# Side-chain recognition between a minibinder and a Brochothrix IDEAL domain protein

The target was an IDEAL domain-containing protein from Brochothrix, possibly one domain of a longer chain. Its binding site combined β-strands and their adjoining loops with a helical face bearing both nonpolar and charged side chains.

Target sequence: MLNITTAEKRDFLTWFLQHYRVHIPEVIILLDFLKNNDEVLESVHFVNDITRCERAMIVSTDNLDQEPFLFFKKHLVTTEPQKAFHDIRMHPEQAIYVQVDFPHALTSPEYVGVKEDNPYQMMQTLSNAERSEVNTFISETLRQERIADVTELINQALDEGNLDDFNEWTRVLKELKEISLAK

The binder was a 66-residue miniprotein that met this site with a short N-terminal strand and two helices.

Starting binder sequence: RNWEIDLSSLPEEKSEIVTIFVLLIQKFKSLASSPEGTEETKEILAALQSSKAEFLERRGVKIRYN

Co-folded model of the target and the binder:
Amino acid sequence: MLNITTAEKRDFLTWFLQHYRVHIPEVIILLDFLKNNDEVLESVHFVNDITRCERAMIVSTDNLDQEPFLFFKKHLVTTEPQKAFHDIRMHPEQAIYVQVDFPHALTSPEYVGVKEDNPYQMMQTLSNAERSEVNTFISETLRQERIADVTELINQALDEGNLDDFNEWTRVLKELKEISLAK
Amino acid sequence: RNWEIDLSSLPEEKSEIVTIFVLLIQKFKSLASSPEGTEETKEILAALQSSKAEFLERRGVKIRYN
């Protein structure tokens, strides 16, 4: 398999900036920096999906309900391009995964030509089953958090000898765990 | 309209769950605004958005807006 060269990545960014609007001027500056800095550009990996990438950004063109820029690292999710720019300047040789969202990106020959596979892809196209799984993910995540909260309330009731609270929270906990087992 | 979420107080697995939640919202916004979006897509997006504050609050993190 051929490696994607910095020249190919630069050609994609040049094409992208010529054909699509990125409304945040700081993002344009950031992309221009990537385009003109070979050390950084060598560490840039274009992907369809940045899920589970430890250091990543998403750049989106004109969408009213979509964040135009997101930067992800282990300890931060931010919409502020300056934080990404600062991080990249401080760590120019570390891999960064870049998802670029624009109309028909998945079939664009220019993007397909520089795109790498992300082995941790979670969602490319959603089926009805996958949509149901998203709703289940939300419900299960909130339920697990509430189980932890109620368990702490039970422990507090025991420490204080508060039988009424103990009985109430124990009942609530059983209901929360029963929902999980029934599903 | 700029915001961020500081994840430094969370264990890695909880940070990953928050990251996945943010990614799901972004993906459903993109899908809902496309010709491929369905009413079910919009319903799921609405559920994600209405759950956002509770999801983050229960994990002890807050969105900081600028």
């Amino acid at each position: 398999m051929l490696n994607i060269t910095t020249a190919e990545k630069r050609d994609f960014l040049t094409w992208f900036l010529q054909h699509y609007r990125v409304h945040i001027p700081e993002v344009i500056i950031l992309l221009d920096f990537l385009k003109n800095n070979d050390e950084v550009l060598e560490s840039v990996h274009f992907v369809n999906d940045i899920t589970r990438c430890e250091r990543a950004m998403i750049v989106s063109t004109d969408n009213l309900d979509q964040e135009p820029f997101l930067f992800f690292k282990k300890h931060l999710v931010t919409t502020e391009p300056q934080k990404a720019f600062h991080d990249i300047r401080m760590h120019p040789e570390q891999a960064i995964y870049v998802q670029v969202d624009f109309p028909h990106a998945l079939t664009s020959p220019e993007y397909v030509g520089v795109k790498e596979d992300n082995p941790y892809q979670m969602m490319q196209t959603l089926s009805n089953a996958e949509r149901s799984e998203v709703n289940t993910f939300i419900s299960e995540t909130l339920r697990q958090e509430r189980i932890a909260d109620v368990t702490e309330l039970i422990n507090q009731a025991l420490d204080e000898g508060n039988l009424d609270d103990f009985n109430e929270w124990t009942r609530v906990l059983k209901e929360l765990k029963e929902i999980s087992l029934a599903k | 309209r700029n915001w961020e979420i500081d994840l430094s107080s969370l264990p890695e697995e909880k940070s990953e769950i928050v990251t996945i939640f943010v990614l799901l919202i972004q993906k459903f916004k993109s899908l809902a605004s496309s010709p491929e979006g369905t009413e079910e897509t919009k319903e799921i997006l609405a559920a994600l958005q209405s759950s956002k504050a509770e999801f983050l609050e229960r994990r002890g993190v807050k969105i900081r807006y600028n």

Every structure and effect described here was computed rather than measured. Each mutant was compared with the parent sequence, meaning the best design up to that point, and replaced it only by ranking better.

## 1. Serine 8 to threonine

Binder Ser8, in the loop after the strand, rested against target His75. Replacing it with threonine left the ranking about the same, and serine was retained. Thr8 only grazed His75, which suggested that close packing here mattered little.

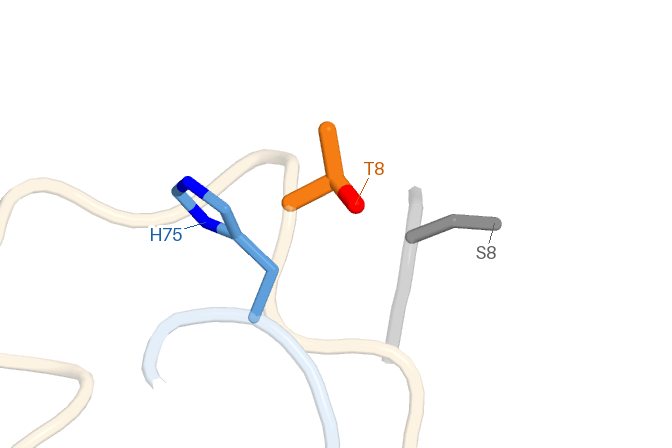
Serine 8 to threonine beside target His75, with the old side chain gray, the new one orange and target residues blue. Dashes in these pictures mark polar contacts in a single prediction; the text follows the consensus of the predictions, so the two can differ.

## 2. Threonine 19 to arginine

In the binder's first helix, Thr19 lay against target Phe72. The predicted effect of substituting arginine was positive, and this mutant became the parent sequence.

Arg19 kept the Phe72 contact, reached target Lys74 and hydrogen-bonded to its backbone. Elsewhere, binder Ser30 met target Gln66, while binder Leu23 left Phe72. Arginine's reach to the backbone probably helped in this sequence, although the accompanying shifts may also have contributed.

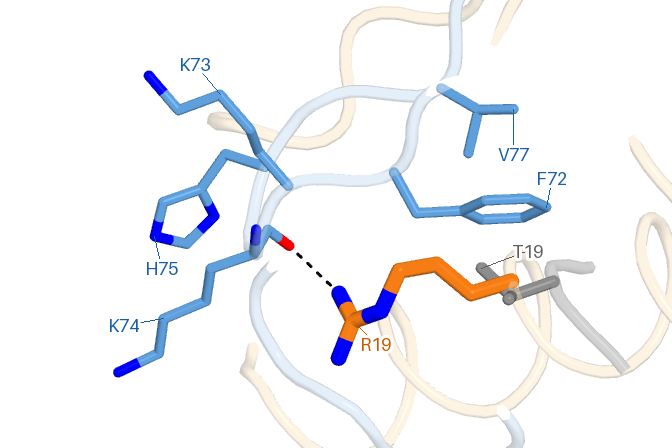
Threonine 19 to arginine, with target Phe72, Lys74 and neighbouring residues.

## 3. Lysine 27 to leucine

Binder Lys27, also in the first helix, formed a salt bridge with target Asp49 and a hydrogen bond with Thr51. With leucine in its place, the modelled interaction got weaker, so lysine stayed. Leu27 found no lasting partner. The likely cost was the loss of polar bonds that a hydrocarbon side chain could not supply.

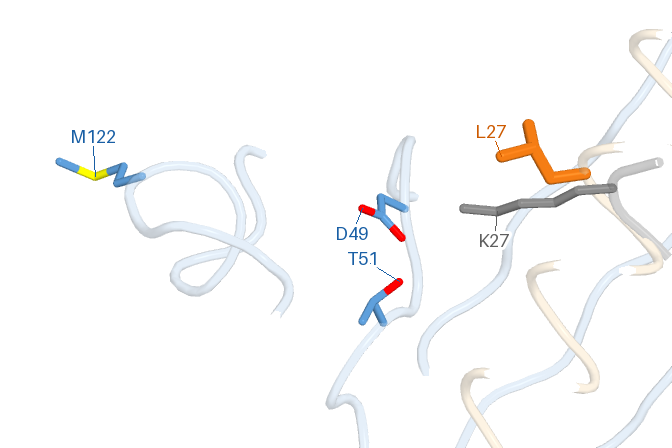
Lysine 27 to leucine, with target Asp49, Thr51 and Met122.

## 4. Arginine 59 to asparagine

Arg59, in the binder's second helix, was paired with target Glu133. The asparagine mutant ranked about level with the parent sequence and was set aside. The shorter, neutral side chain scarcely reached Glu133, so this salt bridge appeared dispensable.

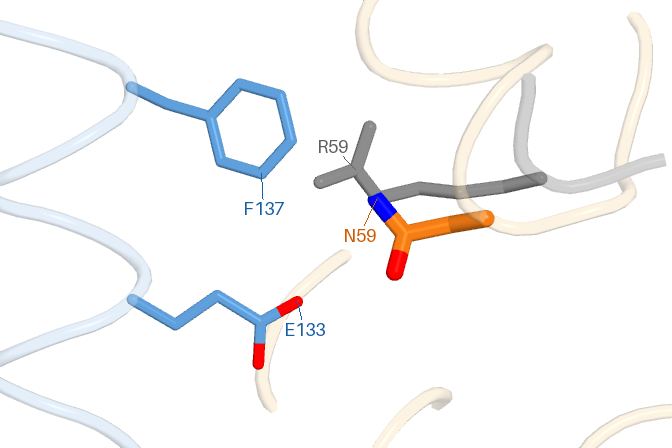
Arginine 59 to asparagine, with target Glu133 and Phe137.

## 5. Leucine 7 to isoleucine and serine 8 to asparagine

Both binder loop residues touched target His75, and Leu7 also shared a backbone hydrogen bond with it. Changed together to isoleucine and asparagine, they gave a mutant that ranked far worse and was discarded.

The His75 contacts survived, but binder Glu12, Arg19 and Ser30 lost their packing against target Lys74, Phe72 and Gln66, respectively. Isoleucine's branch near the backbone may have altered how the loop seated the first helix, though neither substitution was tested alone.

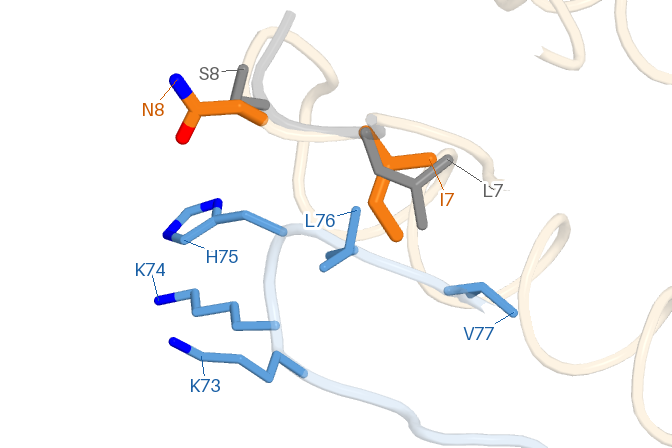
Leucine 7 to isoleucine and serine 8 to asparagine, along target Lys73 to Val77.

## 6. Isoleucine 44 to glutamate

Ile44, in the binder's second helix, made only glancing contact with target Leu142. The predicted effect of glutamate was neutral, and the parent sequence stood. Glu44 lay against target Arg131 and Asn135 and formed a salt bridge with the arginine, while further bridges appeared along the helix. These contacts did not explain the lack of gain.

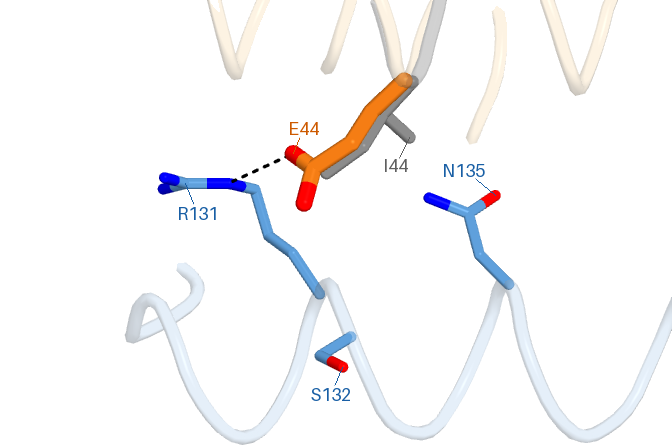
Isoleucine 44 to glutamate near target Arg131, Ser132 and Asn135, with the old binder superimposed on the new pose.

## 7. Glutamate 16 to glutamine

Binder Glu16, in the first helix, leaned on target Arg52 in a salt bridge. Glutamine left the modelled interaction essentially unchanged and was not adopted. Gln16 only brushed target Thr51 and Arg52, implying that the negative charge brought little net benefit.

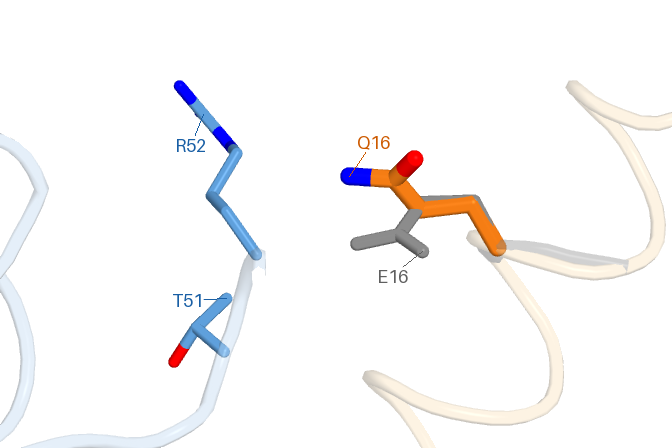
Glutamate 16 to glutamine near target Thr51 and Arg52, with the old binder superimposed on the new pose.

## 8. Leucine 7 to proline

Binder Leu7, which held target His75 through packing and a backbone hydrogen bond, was changed to proline. The predicted effect was strongly negative, and leucine was kept.

Pro7 still touched His75, but the hydrogen bond disappeared, as did the packing of binder Glu12 and Arg19 against target Lys74. Lacking an amide hydrogen and restricting the backbone, proline probably disrupted the end of the strand pairing.

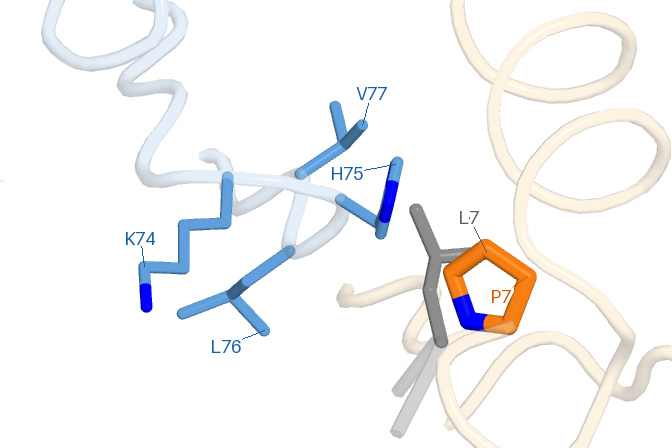
Leucine 7 to proline, with target Lys74, His75, Leu76 and Val77.

## 9. Leucine 7 to alanine

The same binder leucine, lying against target His75, was next shortened to alanine. This mutant ranked worse and was dropped.

Ala7 preserved the backbone hydrogen bond but no longer packed against His75, and binder Glu12 and Arg19 again lost their packing with target Lys74. Backbone pairing thus seemed insufficient: leucine's size and shape probably helped to position the loop and the helix beyond it.

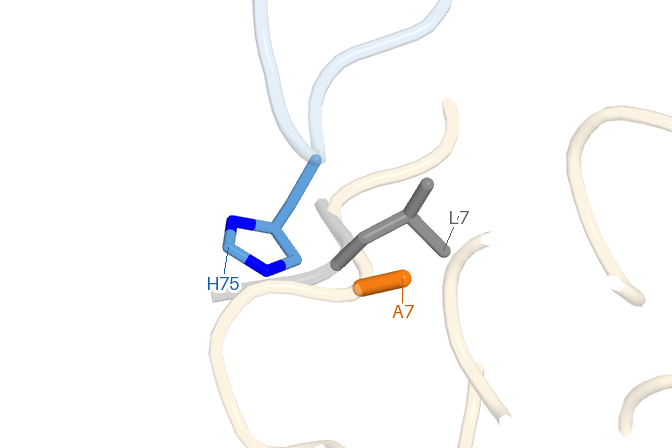
Leucine 7 to alanine beside target His75, with the old binder superimposed on the new pose.

## 10. Glutamate 16 to arginine

This substitution reversed the charge of binder Glu16, the partner of target Arg52. The modelled interaction became much weaker, and glutamate remained.

Arg16 left Arg52 and paired with target Glu130. Since neutral glutamine had been tolerated, the lost bridge was an unlikely explanation by itself. A bulky positive group near Arg52 was the more plausible cause.

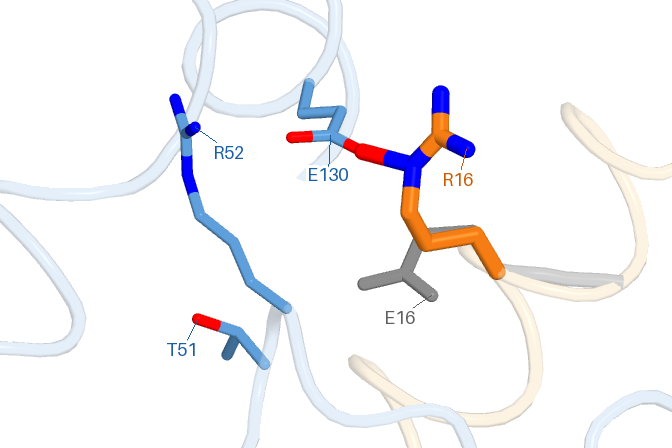
Glutamate 16 to arginine, with target Thr51, Arg52 and Glu130.

## 11. Threonine 41 to aspartate

Binder Thr41, in the second helix, had hydrogen-bonded to target Arg131 in the starting design but had no persistent contact in the parent sequence. The aspartate mutant ranked better and was carried forward, with Arg19 already in place.

Asp41 formed a salt bridge with Arg131, and binder Gln26 and Ser33 gained hydrogen bonds to target Gln66 and Asn63, respectively. The charge pair may have anchored this part of the second helix and steadied the first.

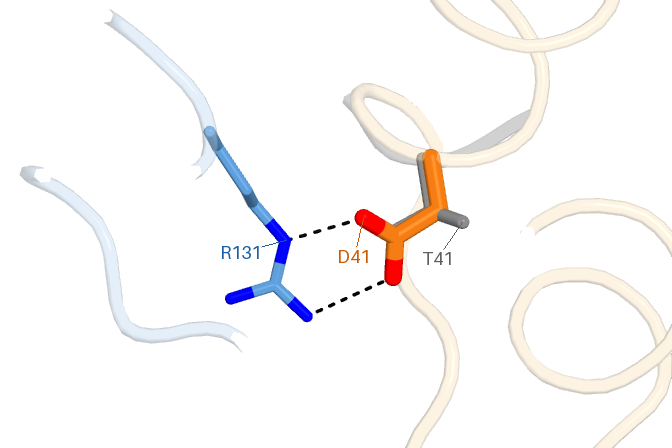
Threonine 41 to aspartate beside target Arg131, with the old binder superimposed on the new pose.

## 12. Glutamate 12 to alanine and arginine 19 to glycine

In the binder's first helix, Glu12 touched target Lys74 and lay near the similarly charged Glu54, while Arg19 engaged target Phe72 and Lys74. Trimming them to alanine and glycine had a negative predicted effect, and neither change was kept.

Ala12 hardly reached Lys74, and Gly19 hardly reached Phe72. A looser hold on this target segment, or glycine's tendency to destabilize helices, could have been responsible; the two substitutions could not be separated.

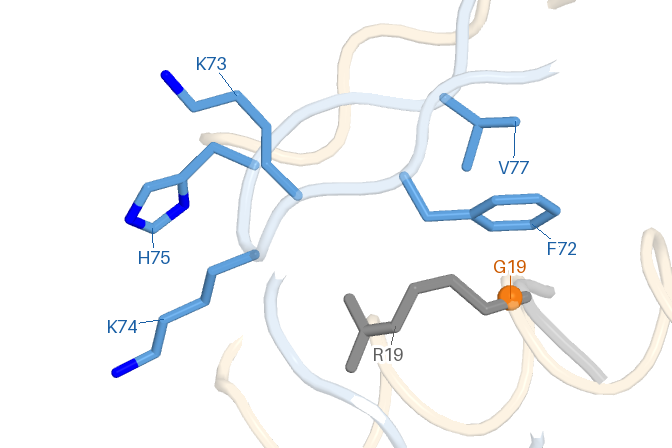
Arginine 19 to glycine, with target Phe72, Lys74 and neighbouring residues.

## 13. Glutamate 12 to aspartate and serine 51 to alanine

Binder Glu12, near target Lys74 and Glu54, was shortened to aspartate, and Ser51, which met target Leu142 from the second helix, became alanine. The modelled interaction got stronger, and both substitutions entered the parent sequence.

Asp12 formed a salt bridge with Lys74 and no longer lay close to target Glu54. Ala51 kept the Leu142 contact with a nonpolar, helix-favoring side chain. Either change, or both, could have produced the gain.

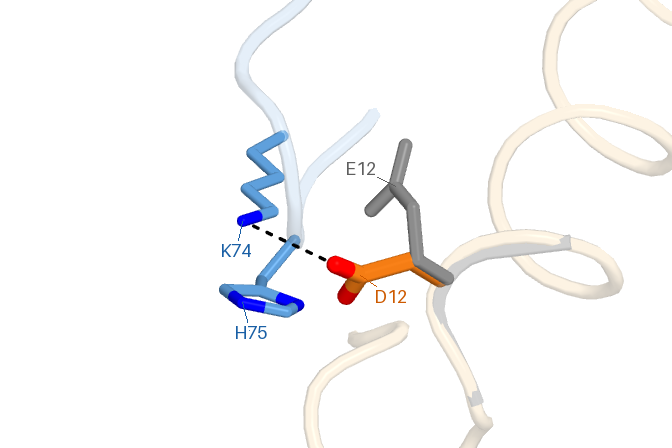
Glutamate 12 to aspartate, with target Lys74 and His75.

## 14. Arginine 19 to aspartate and glutamine 26 to methionine

Binder Arg19 contacted target Phe72 and Lys74. Further along the first helix, Gln26 nestled against target Gln66, Glu67 and Leu70, with hydrogen bonds to Ser60, Gln66 and the Glu67 backbone. With aspartate and methionine at these positions, the mutant ranked worse and was rejected.

Asp19 kept only Phe72, and Met26 touched target Ile58 and Gln66 without hydrogen bonding. Binder Lys29 also lost its bridge to Glu67. The loss of polar bonds was a plausible cause, although neither substitution could be singled out.

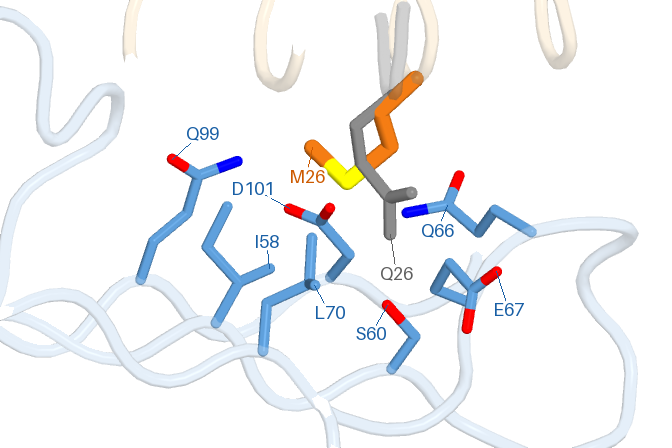
Glutamine 26 to methionine, among target residues including Ile58, Ser60, Gln66, Glu67 and Leu70.

## 15. Leucine 24 to lysine and phenylalanine 55 to tyrosine

These binder residues faced the target's helical surface, Leu24 against Val134 and Phe137, and Phe55 against Thr141 and Glu145. Introducing lysine and tyrosine weakened the modelled interaction, so the parent sequence was retained.

Tyr55 preserved its predecessor's contacts. Lys24 kept Val134 and gained a salt bridge to target Glu133, but lost Phe137. Placing a charge in a nonpolar patch was the likelier liability, though a cost from tyrosine was not excluded.

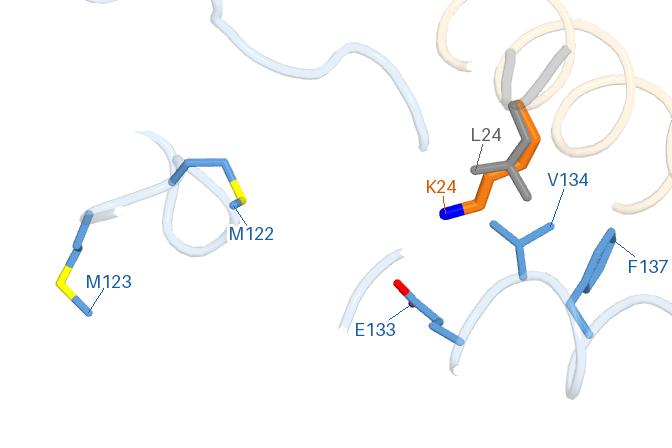
Leucine 24 to lysine, among target residues including Glu133, Val134 and Phe137.

## 16. Arginine 19 to serine

Binder Arg19, which lay against target Phe72 and bonded to the Lys74 backbone, was now changed alone to serine. The ranking barely moved, and arginine stayed.

Ser19 touched only Phe72, while binder Glu16 regained its bridge to target Arg52 and Ser30 hydrogen-bonded to target Asp62. These gains, or the hold that binder Asp12 now had on Lys74, may have made arginine's reach unnecessary.

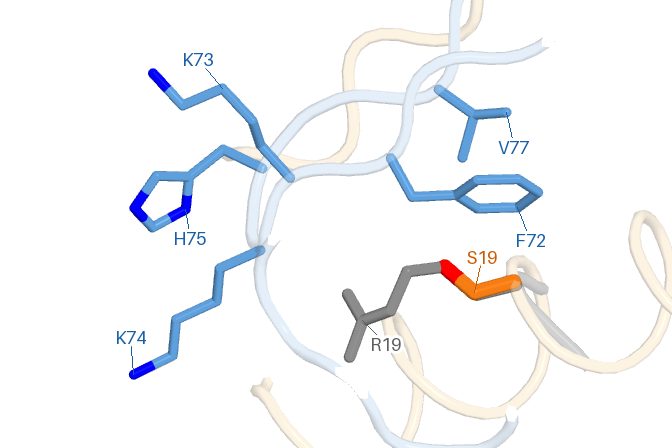
Arginine 19 to serine, with target Phe72, Lys74 and neighbouring residues.

## 17. Glutamine 26 to tyrosine and leucine 48 to tyrosine

Tyrosine replaced both binder Gln26, hydrogen-bonded to target Ser60, Gln66 and Glu67, and Leu48, which met target Val134 and Ile138 from the second helix. The predicted effect was negative, and the pair was not retained.

Tyr26 kept the backbone bond to Gln66 and gained a hydrogen bond to target Asp101, but lost those to Ser60 and Glu67. Tyr48 kept leucine's partners, while binder Ile20 and Phe21 parted from target Phe137 and Thr141, respectively. One or both rings may have been too bulky for the helices to sit closely.

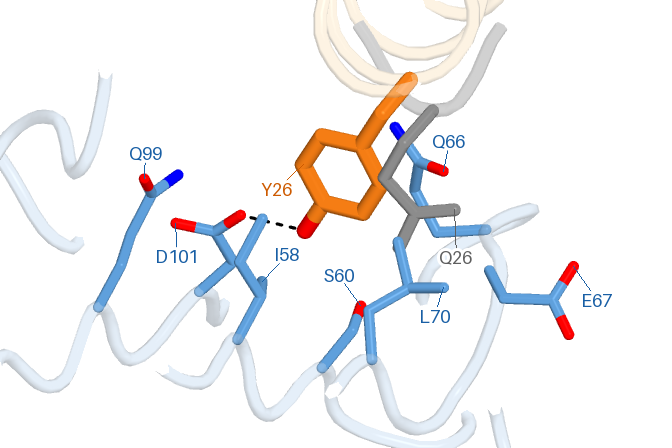
Glutamine 26 to tyrosine, among target residues including Ser60, Gln66, Glu67 and Asp101.

## 18. Phenylalanine 28 to tyrosine

Binder Phe28, in the first helix, sat against target Leu126 and Val134. Tyrosine made no appreciable difference to the modelled interaction and was not adopted. Tyr28 kept only Val134, and the bridge from binder Lys27 to target Asp49 was lost, while binder Glu40 met target Arg131. That bridge alone therefore seemed not to account for the value of Lys27.

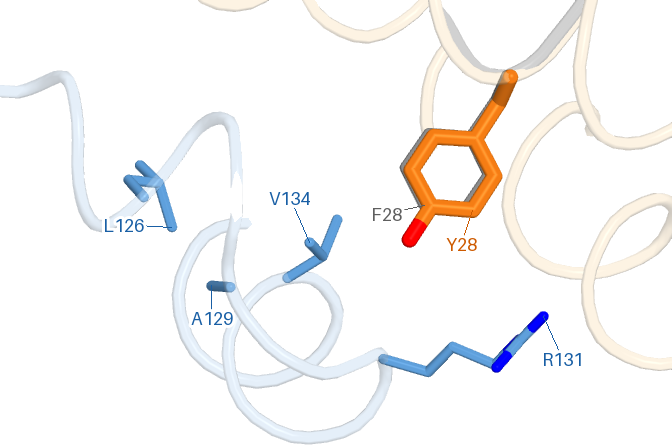
Phenylalanine 28 to tyrosine, with target Leu126, Ala129, Arg131 and Val134.

## The resulting design and the target's preferences

The best design was mutant 13, which combined glutamate 12 to aspartate, threonine 19 to arginine, threonine 41 to aspartate and serine 51 to alanine. It ranked far better than the starting design, and its interface was predicted with confidence.

Final binder sequence: RNWEIDLSSLPDEKSEIVRIFVLLIQKFKSLASSPEGTEEDKEILAALQSAKAEFLERRGVKIRYN

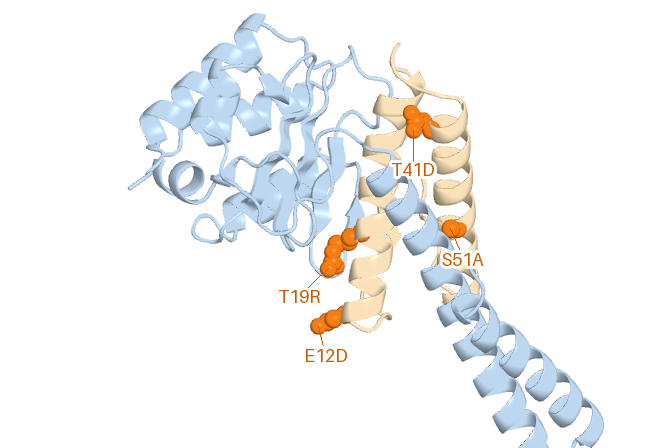
The final complex, with the target pale blue, the binder pale orange and the side chains that differ from the start as orange spheres.

Along the target's strand edge, the predictions favored backbone pairing of binder Trp3, Ile5 and Leu7 with target Thr79, Val77 and His75, with leucine preferred at position 7. Nearby, they favored aspartate at binder position 12, facing target Lys74, although it was tested only together with Ala51. Arginine at position 19 improved on threonine, but serine did about as well in the final background.

Toward the target's loops, the favored binder kept a hydrogen-bonding glutamine at position 26 and a lysine at 27. Toward the helical face, it presented nonpolar Leu24, Phe28, Leu48, Ala51 and Phe55, with an aspartate at position 41 opposite target Arg131. Salt bridges were not uniformly valuable, since adding one at binder position 44 or removing one at 16 or 59 changed little.

The predictions disfavored proline or alanine at binder position 7, arginine at 16 and leucine at 27. With less certainty, because the evidence came from paired substitutions, they also argued against isoleucine at 7, glycine or aspartate at 19, lysine at 24, methionine or tyrosine at 26, and tyrosine at 48.